# Side-chain choices for a minibinder against a bacterial orphan protein

Target, a bacterial orphan protein or possibly one domain of it: MEMKDICPCVNLDCPNHGKCENCTSRHLNKGSLNYCAFYTVLPQLQEAVNASPESPAARKLAAMIETRLETYDKLMAKHGLTKQGQALLLKKVAGFSDY

Starting binder, 78 residues: SRRRRMRRFVRESMAEIREELRKNGKPVSPRRLDDLENEYLDFGDEALKLVKSEMKFQMIRVFIRELLAELEAELLNQ

This is the structural model for those sequences.
Amino acid sequence: MEMKDICPCVNLDCPNHGKCENCTSRHLNKGSLNYCAFYTVLPQLQEAVNASPESPAARKLAAMIETRLETYDKLMAKHGLTKQGQALLLKKVAGFSDY
Amino acid sequence: SRRRRMRRFVRESMAEIREELRKNGKPVSPRRLDDLENEYLDFGDEALKLVKSEMKFQMIRVFIRELLAELEAELLNQ
Repeated sequence: MEMKDICPCVNLDCPNHGKCENCTSRHLNKGSLNYCAFYTVLPQLQEAVNASPESPAARKLAAMIETRLETYDKLMAKHGLTKQGQALLLKKVAGFSDY
Repeated sequence: SRRRRMRRFVRESMAEIREELRKNGKPVSPRRLDDLENEYLDFGDEALKLVKSEMKFQMIRVFIRELLAELEAELLNQ
């Protein structure tokens, strides 16, 4: 299973498609989050929401998280990405983002 | 420190929001803007508590930038 075959990104013409570390780094340098980055820091974002759940900022963040999850669930279904493929993708991202 | 860098980012972003509101004639009270800034400063502090890598710091910073862009859009539409 090639990484480009399990990636939820719709931009198949991207020169970094299937090259996960390059993809993630390029997005961060441009100021955007790819799928992998969002899921990598999701626990930290959820912890921050839970620390002050009544605050307007926390409620807005919770809504943004929900919107992103819905968007990515639709993309994964559209491209046939399995939960096993998603887990493999996120494990690869953890290998370069934790160190 | 990463905490100091995140707080600077939030303050600079809020300064840009204040200027944009001024340019567009949107009267938002200074007290409300200060309260909002403090909320986002505290959020950044919480999100970074367990962050051990520069890459995760940047991931969180980008997400906070998106959050602040949504705040700006809401304030401009009031």

The site is largely helical. Binder helix 2 lies against target A48, A51, P56, A57 and L61. Binder helix 3 runs from target T40 and V41, past loop residue L33, to K60, M64 and R68.

All structures and binding outcomes here come from computation, not experiment. Each variant is compared with the reference, the best design up to that point.

## 1. Position 67

Changing L to Y at position 67 is expected to reduce affinity. The tyrosine meets the same target residues as the leucine, K60, L61 and M64, while binder S53 loses a hydrogen bond to the backbone of target S97. The bulkier ring may shift the binder without reaching new partners.

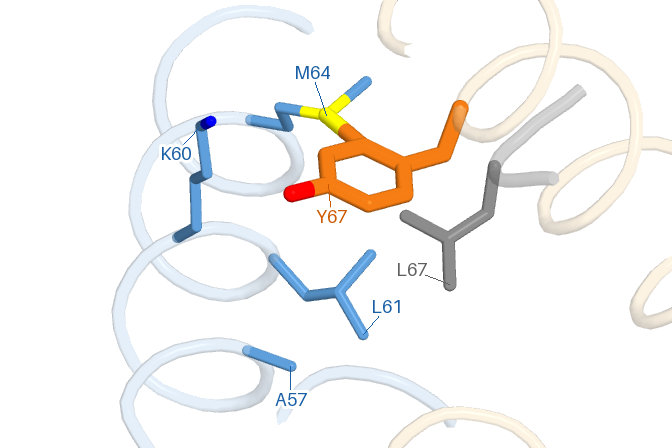
Binder L67Y, with the old side chain gray, the new one orange, and target A57, K60, L61 and M64 blue. Each close-up shows one of several predicted models, with close polar atoms joined by dashes; some don't hold up in repeat predictions, and the text doesn't count them.

## 2. Positions 46 and 51

With E to Y at position 46 and V to N at position 51, the binder is predicted to bind more weakly. In the reference, E46 rests on target A48 and A51, and binder V51 only grazes target Q44. The variant cannot be placed reliably, so neither mutation can be singled out.

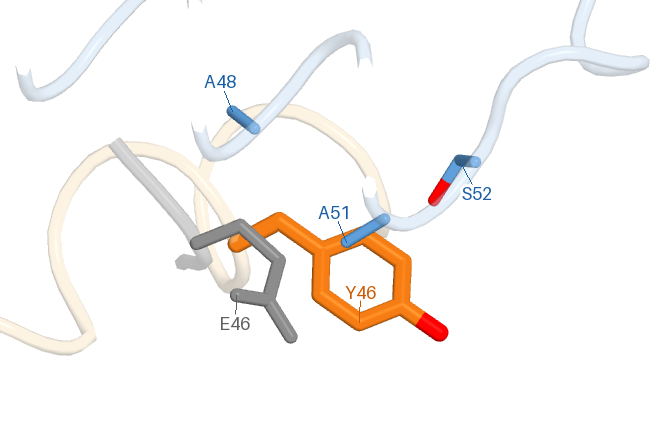
Binder E46Y beside target A48, A51 and S52.

## 3. Positions 47 and 70

Combining A to F at position 47 with E to M at position 70 is computed to be highly unfavorable. Binder A47 lies at the edge of target Q44 and A48, and E70 leans on target M64. No dependable complex emerges. Crowding by the ring and loss of the acid are both possible causes.

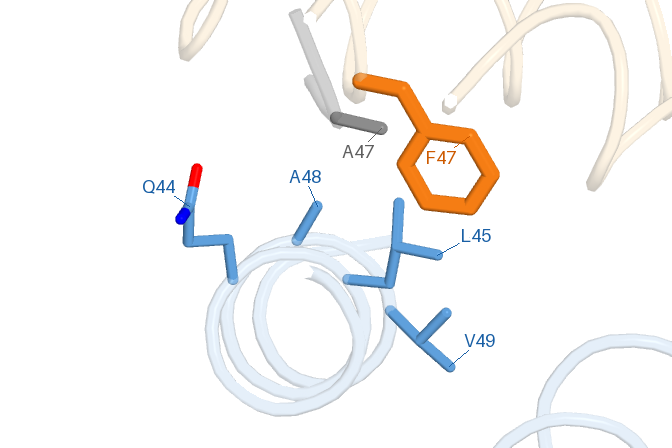
Binder A47F beside target Q44, L45, A48 and V49.

## 4. Positions 47 and 59

Together, A to I at position 47 and M to Q at position 59 are expected to enhance affinity. The isoleucine packs against target A48, which alanine only brushed. The glutamine keeps the methionine's contacts with target L33, A37 and V41 but gives up L28 and T40. Binder F43 also gains target S52, A57 and A58.

Closer packing along helix 2 may explain the gain, though the mutations are not tested separately. Both enter the reference.

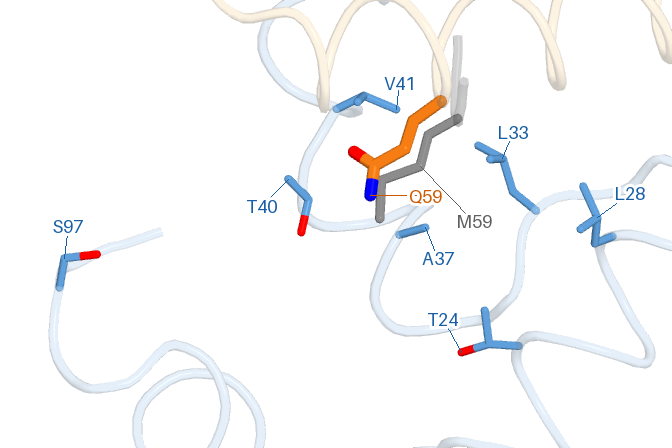
Binder M59Q among target L28, L33, A37, T40 and V41.

## 5. Position 64

Shortening I to V at position 64 is predicted to make binding much weaker. The isoleucine just reaches target L61, whereas valine has no stable partner, and neighboring binder F63 loses target I65. These small differences do not readily explain so large an effect.

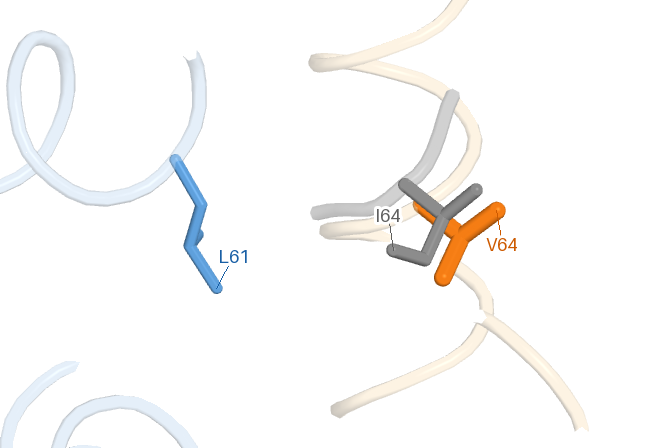
Binder I64V near target L61.

## 6. Positions 56 and 67

The pairing of K to P at position 56 and L to F at position 67 is expected to reduce affinity sharply. Binder K56 lies on target T40, V41 and Q44, and L67 on target K60, L61 and M64. The variant's placement is uncertain. Proline could disturb helix 3 and phenylalanine could crowd the interface, but their effects cannot be separated.

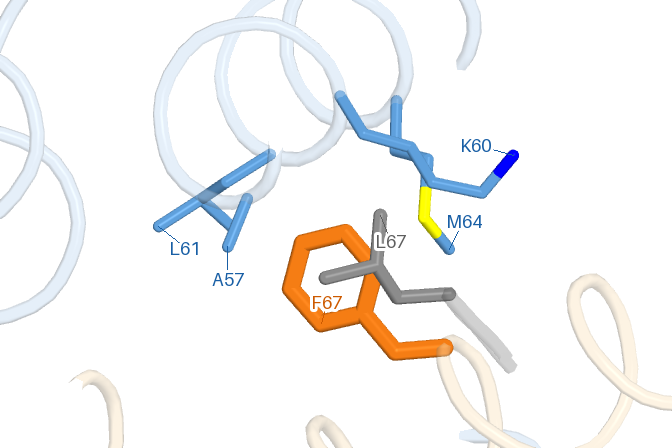
Binder L67F beside target A57, K60, L61 and M64.

## 7. Position 63

Replacing F with L at position 63 is computed to be unfavorable. The ring occupies a hydrophobic pocket formed by target L33, F38, L45, L61, M64 and I65. Leucine retains only L33 and F38, which suggests that it is too small to span the pocket.

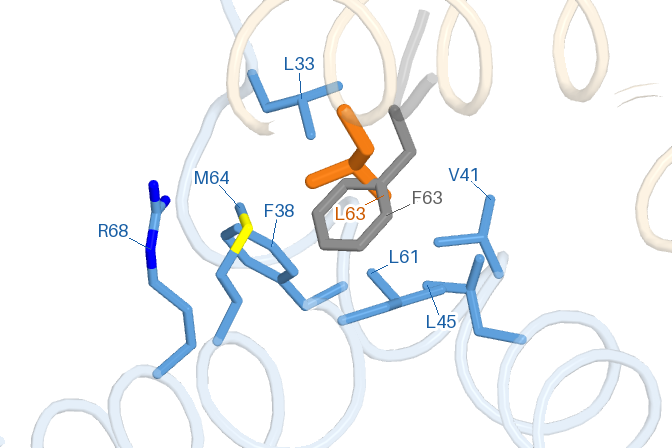
Binder F63L among target L33, F38, L45, L61 and M64.

## 8. Positions 46 and 65

A variant with E to D at position 46 and R to I at position 65 is predicted to bind far more weakly. Both original residues are peripheral in the reference, E46 skimming target A51 and S52, and R65 skimming target G31. These light contacts do not explain the result, and the variant yields no trustworthy arrangement.

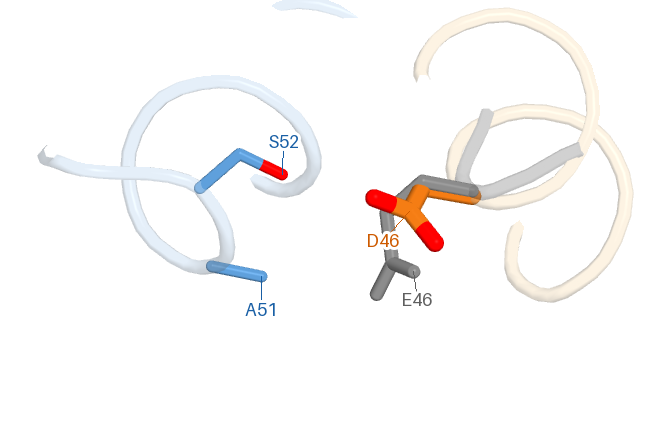
Binder E46D near target A51 and S52, with the variant overlaid on the reference pose.

## 9. Position 43

With F to I at position 43, the binder is predicted to bind more tightly. Isoleucine keeps target A48, A57, A58 and L61, releasing only S52. Binder E46 regains target A48 and A51, and binder I47 adds target Q44, although binder L50 loses contacts. A compact side chain may seat helix 2 better on this alanine-rich patch. This variant becomes the reference.

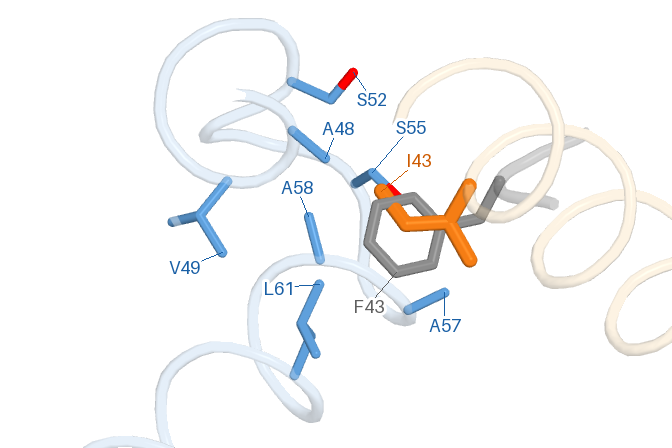
Binder F43I among target A48, S52, A57, A58 and L61.

## 10. Position 56

Exchanging K for R at position 56 is computed to be strongly unfavorable. The lysine packs against target T40 and V41, while the arginine variant has no reliable bound structure. Positive charge alone is evidently insufficient, perhaps because the broad guanidinium group fits poorly.

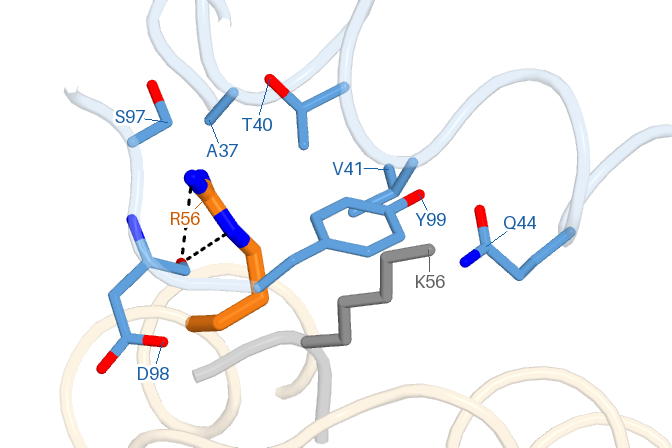
Binder K56R beside target T40, V41, Q44, D98 and Y99.

## 11. Position 39

The mutation E to I at position 39 is expected to reduce affinity. Isoleucine keeps the glutamate's contact with target P56 and adds A57. However, binder Y40 loses target A57, and I43 loses target A48 and A58 while gaining K60. The new contact seems to come at its neighbors' expense.

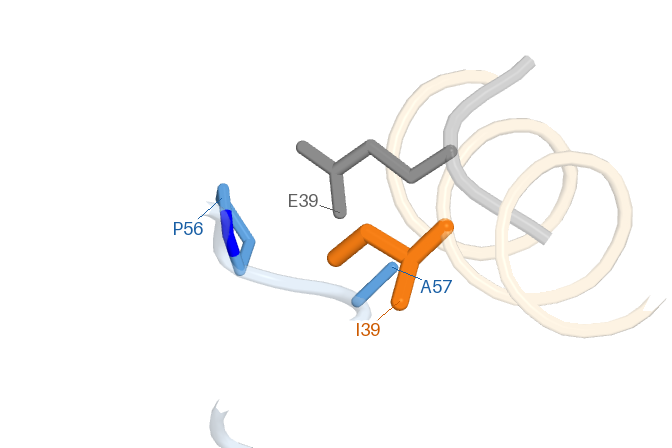
Binder E39I beside target P56 and A57.

## 12. Position 39

For E to K at position 39, the prediction is much weaker binding. Lysine leaves target P56 and only brushes S55 and A57, while binder K56 and Q59 both lose target V41. As with isoleucine, removing the glutamate appears to disturb packing elsewhere. Charge reversal may add to the cost, although the glutamate has no salt bridge with the target.

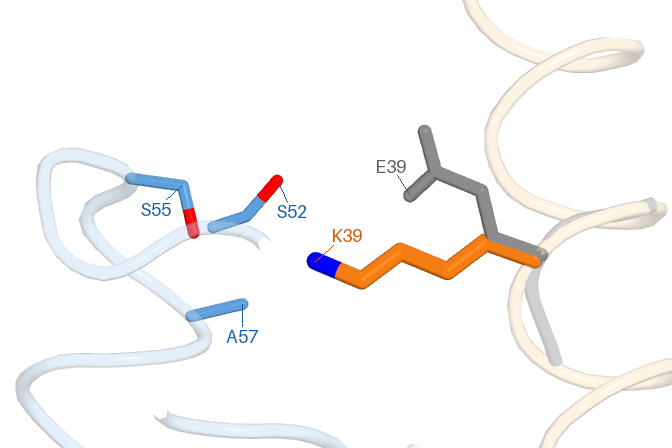
Binder E39K near target S52, S55 and A57, with the reference overlaid on the variant's pose.

## 13. Position 67

Changing L to A at position 67 is computed to be favorable. Alanine keeps target M64 and gives up K60 and L61, but other binder residues take these over: I64 packs against L61, and E70 forms a salt bridge with K60. Considered alongside the tyrosine variant, this suggests that bulk here obstructs useful contacts nearby. The alanine is carried into the reference.

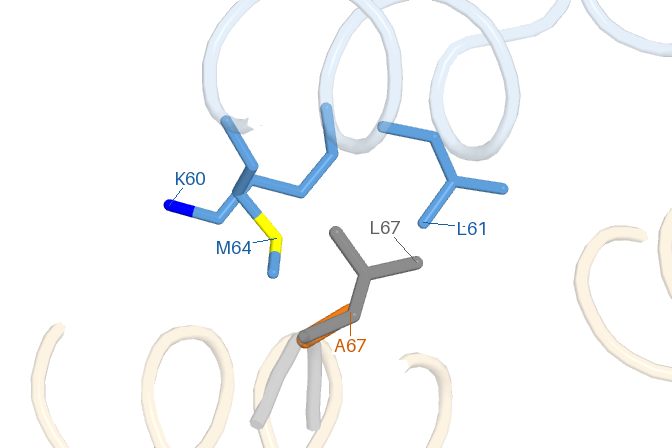
Binder L67A beside target K60, L61 and M64.

## 14. Position 66

Substituting L for E at position 66 is expected to reduce affinity greatly. The glutamate touches target S32, hydrogen-bonds to the backbone of L33 and forms a salt bridge with R68. Leucine can make neither polar interaction, a likely reason that the variant finds no convincing placement.

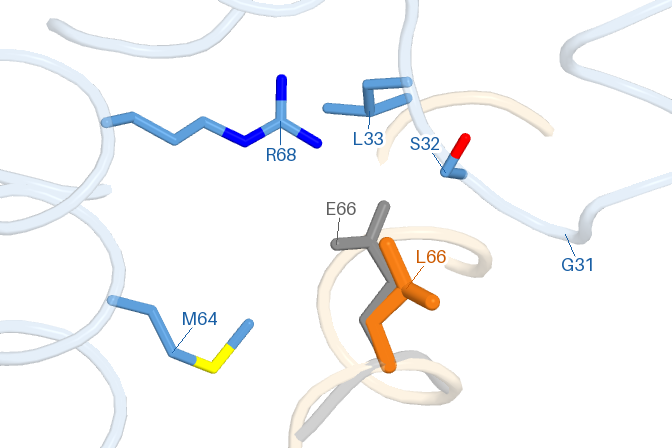
Binder E66L near target S32, L33 and R68, with the variant overlaid on the reference pose.

## 15. Position 63

With F to I at position 63, the binder is predicted to bind more weakly. Of the ring's pocket partners, isoleucine keeps only target L33 and L45, and binder E66 loses its hydrogen bond to the L33 backbone. Like leucine, it appears to underfill the pocket.

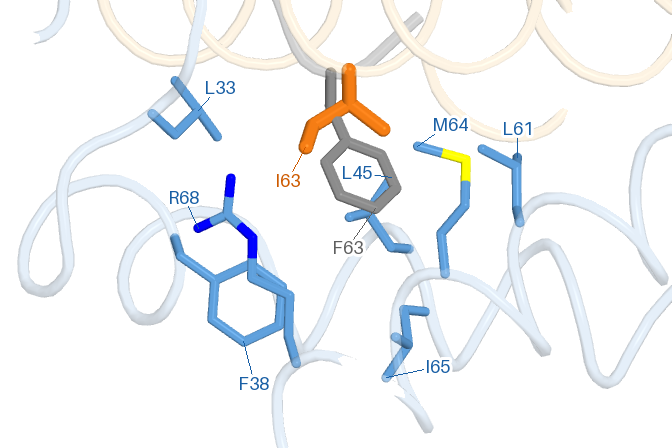
Binder F63I among target L33, F38, L45, L61, M64 and I65.

## 16. Position 56

Reversing the charge with K to E at position 56 is computed to be very unfavorable. In this reference, the lysine contacts target T40, V41 and Y99 and hydrogen-bonds to the backbone of D98. Glutamate retains only V41. It cannot donate that hydrogen bond, and the acidic D98 may repel it.

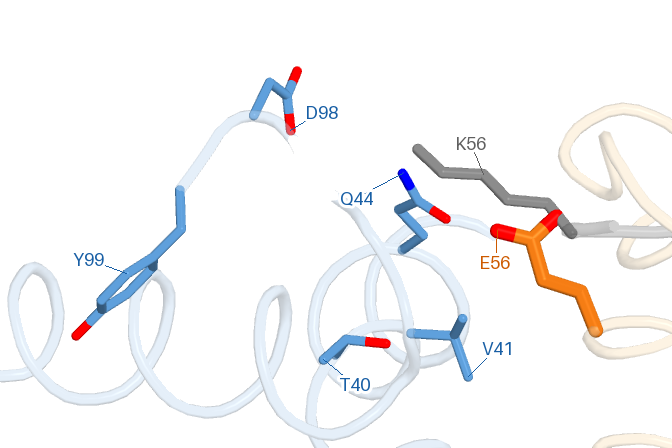
Binder K56E beside target T40, V41, D98 and Y99.

## 17. Position 56

The mutation K to D at position 56 is expected to reduce affinity severely. No credible complex is obtained, so the new contacts are unknown. Aspartate lacks both the chain that lies along target T40 and V41 and the amine that reaches D98. Together with arginine and glutamate, it points to a need for lysine's shape as well as its charge.

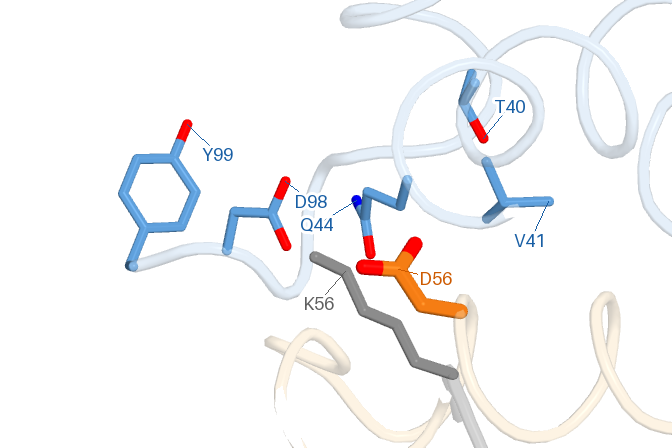
Binder K56D beside target T40, V41, D98 and Y99.

## 18. Position 62

Lengthening V to L at position 62 is predicted to make binding far weaker. Valine sits against target S32 and L33, whereas leucine touches only S32, and binder E66 loses its hydrogen bond to the L33 backbone. The longer side chain may hold this target loop away.

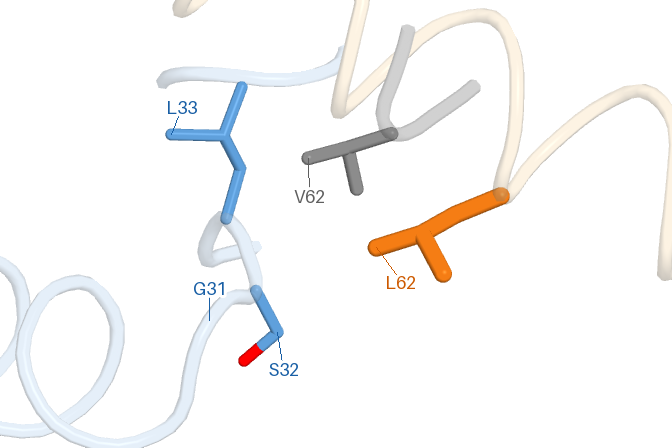
Binder V62L beside target G31, S32 and L33.

## The resulting design

The best design is variant 13, which carries F to I at position 43, A to I at position 47, M to Q at position 59 and L to A at position 67. It is predicted to bind far more tightly than the starting binder, and its interface is modelled with confidence.

Final binder: SRRRRMRRFVRESMAEIREELRKNGKPVSPRRLDDLENEYLDIGDEILKLVKSEMKFQQIRVFIREALAELEAELLNQ

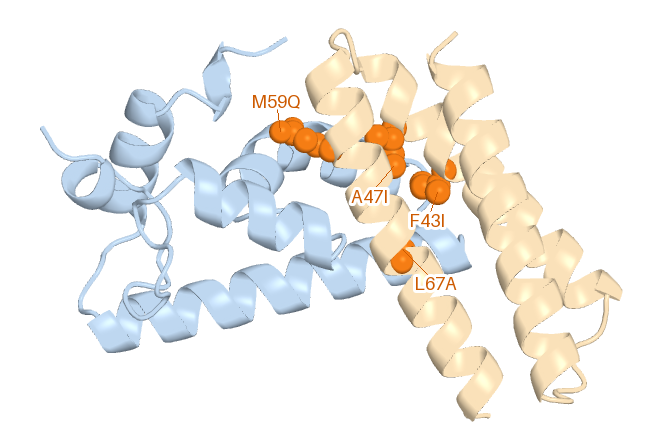
The final complex, with the target pale blue, the binder pale orange and the mutated side chains as orange spheres.

## What the predictions favor

On binder helix 3, the predictions favor a large aromatic, F63, in the pocket lined by target L33, F38, L45, L61, M64 and I65. Two polar anchors flank it: binder K56, reaching the backbone of target D98, and E66, engaging target R68 and the L33 backbone. Binder V62 suits the target loop, and I64 is preferred to valine. A small residue at position 67 appears to leave room for binder E70 to pair with target K60.

On helix 2, they favor a compact isoleucine at position 43 over the target's alanine patch, and glutamate at position 39 beside target P56. Binder I47 and Q59 are supported only as a pair.

The changes to avoid are smaller aliphatics at position 63, bulk at 62 or 67, and loss of binder E39, K56 or E66. Even conservative swaps can carry large predicted costs, so each mutation is best judged together with its effect on neighboring contacts.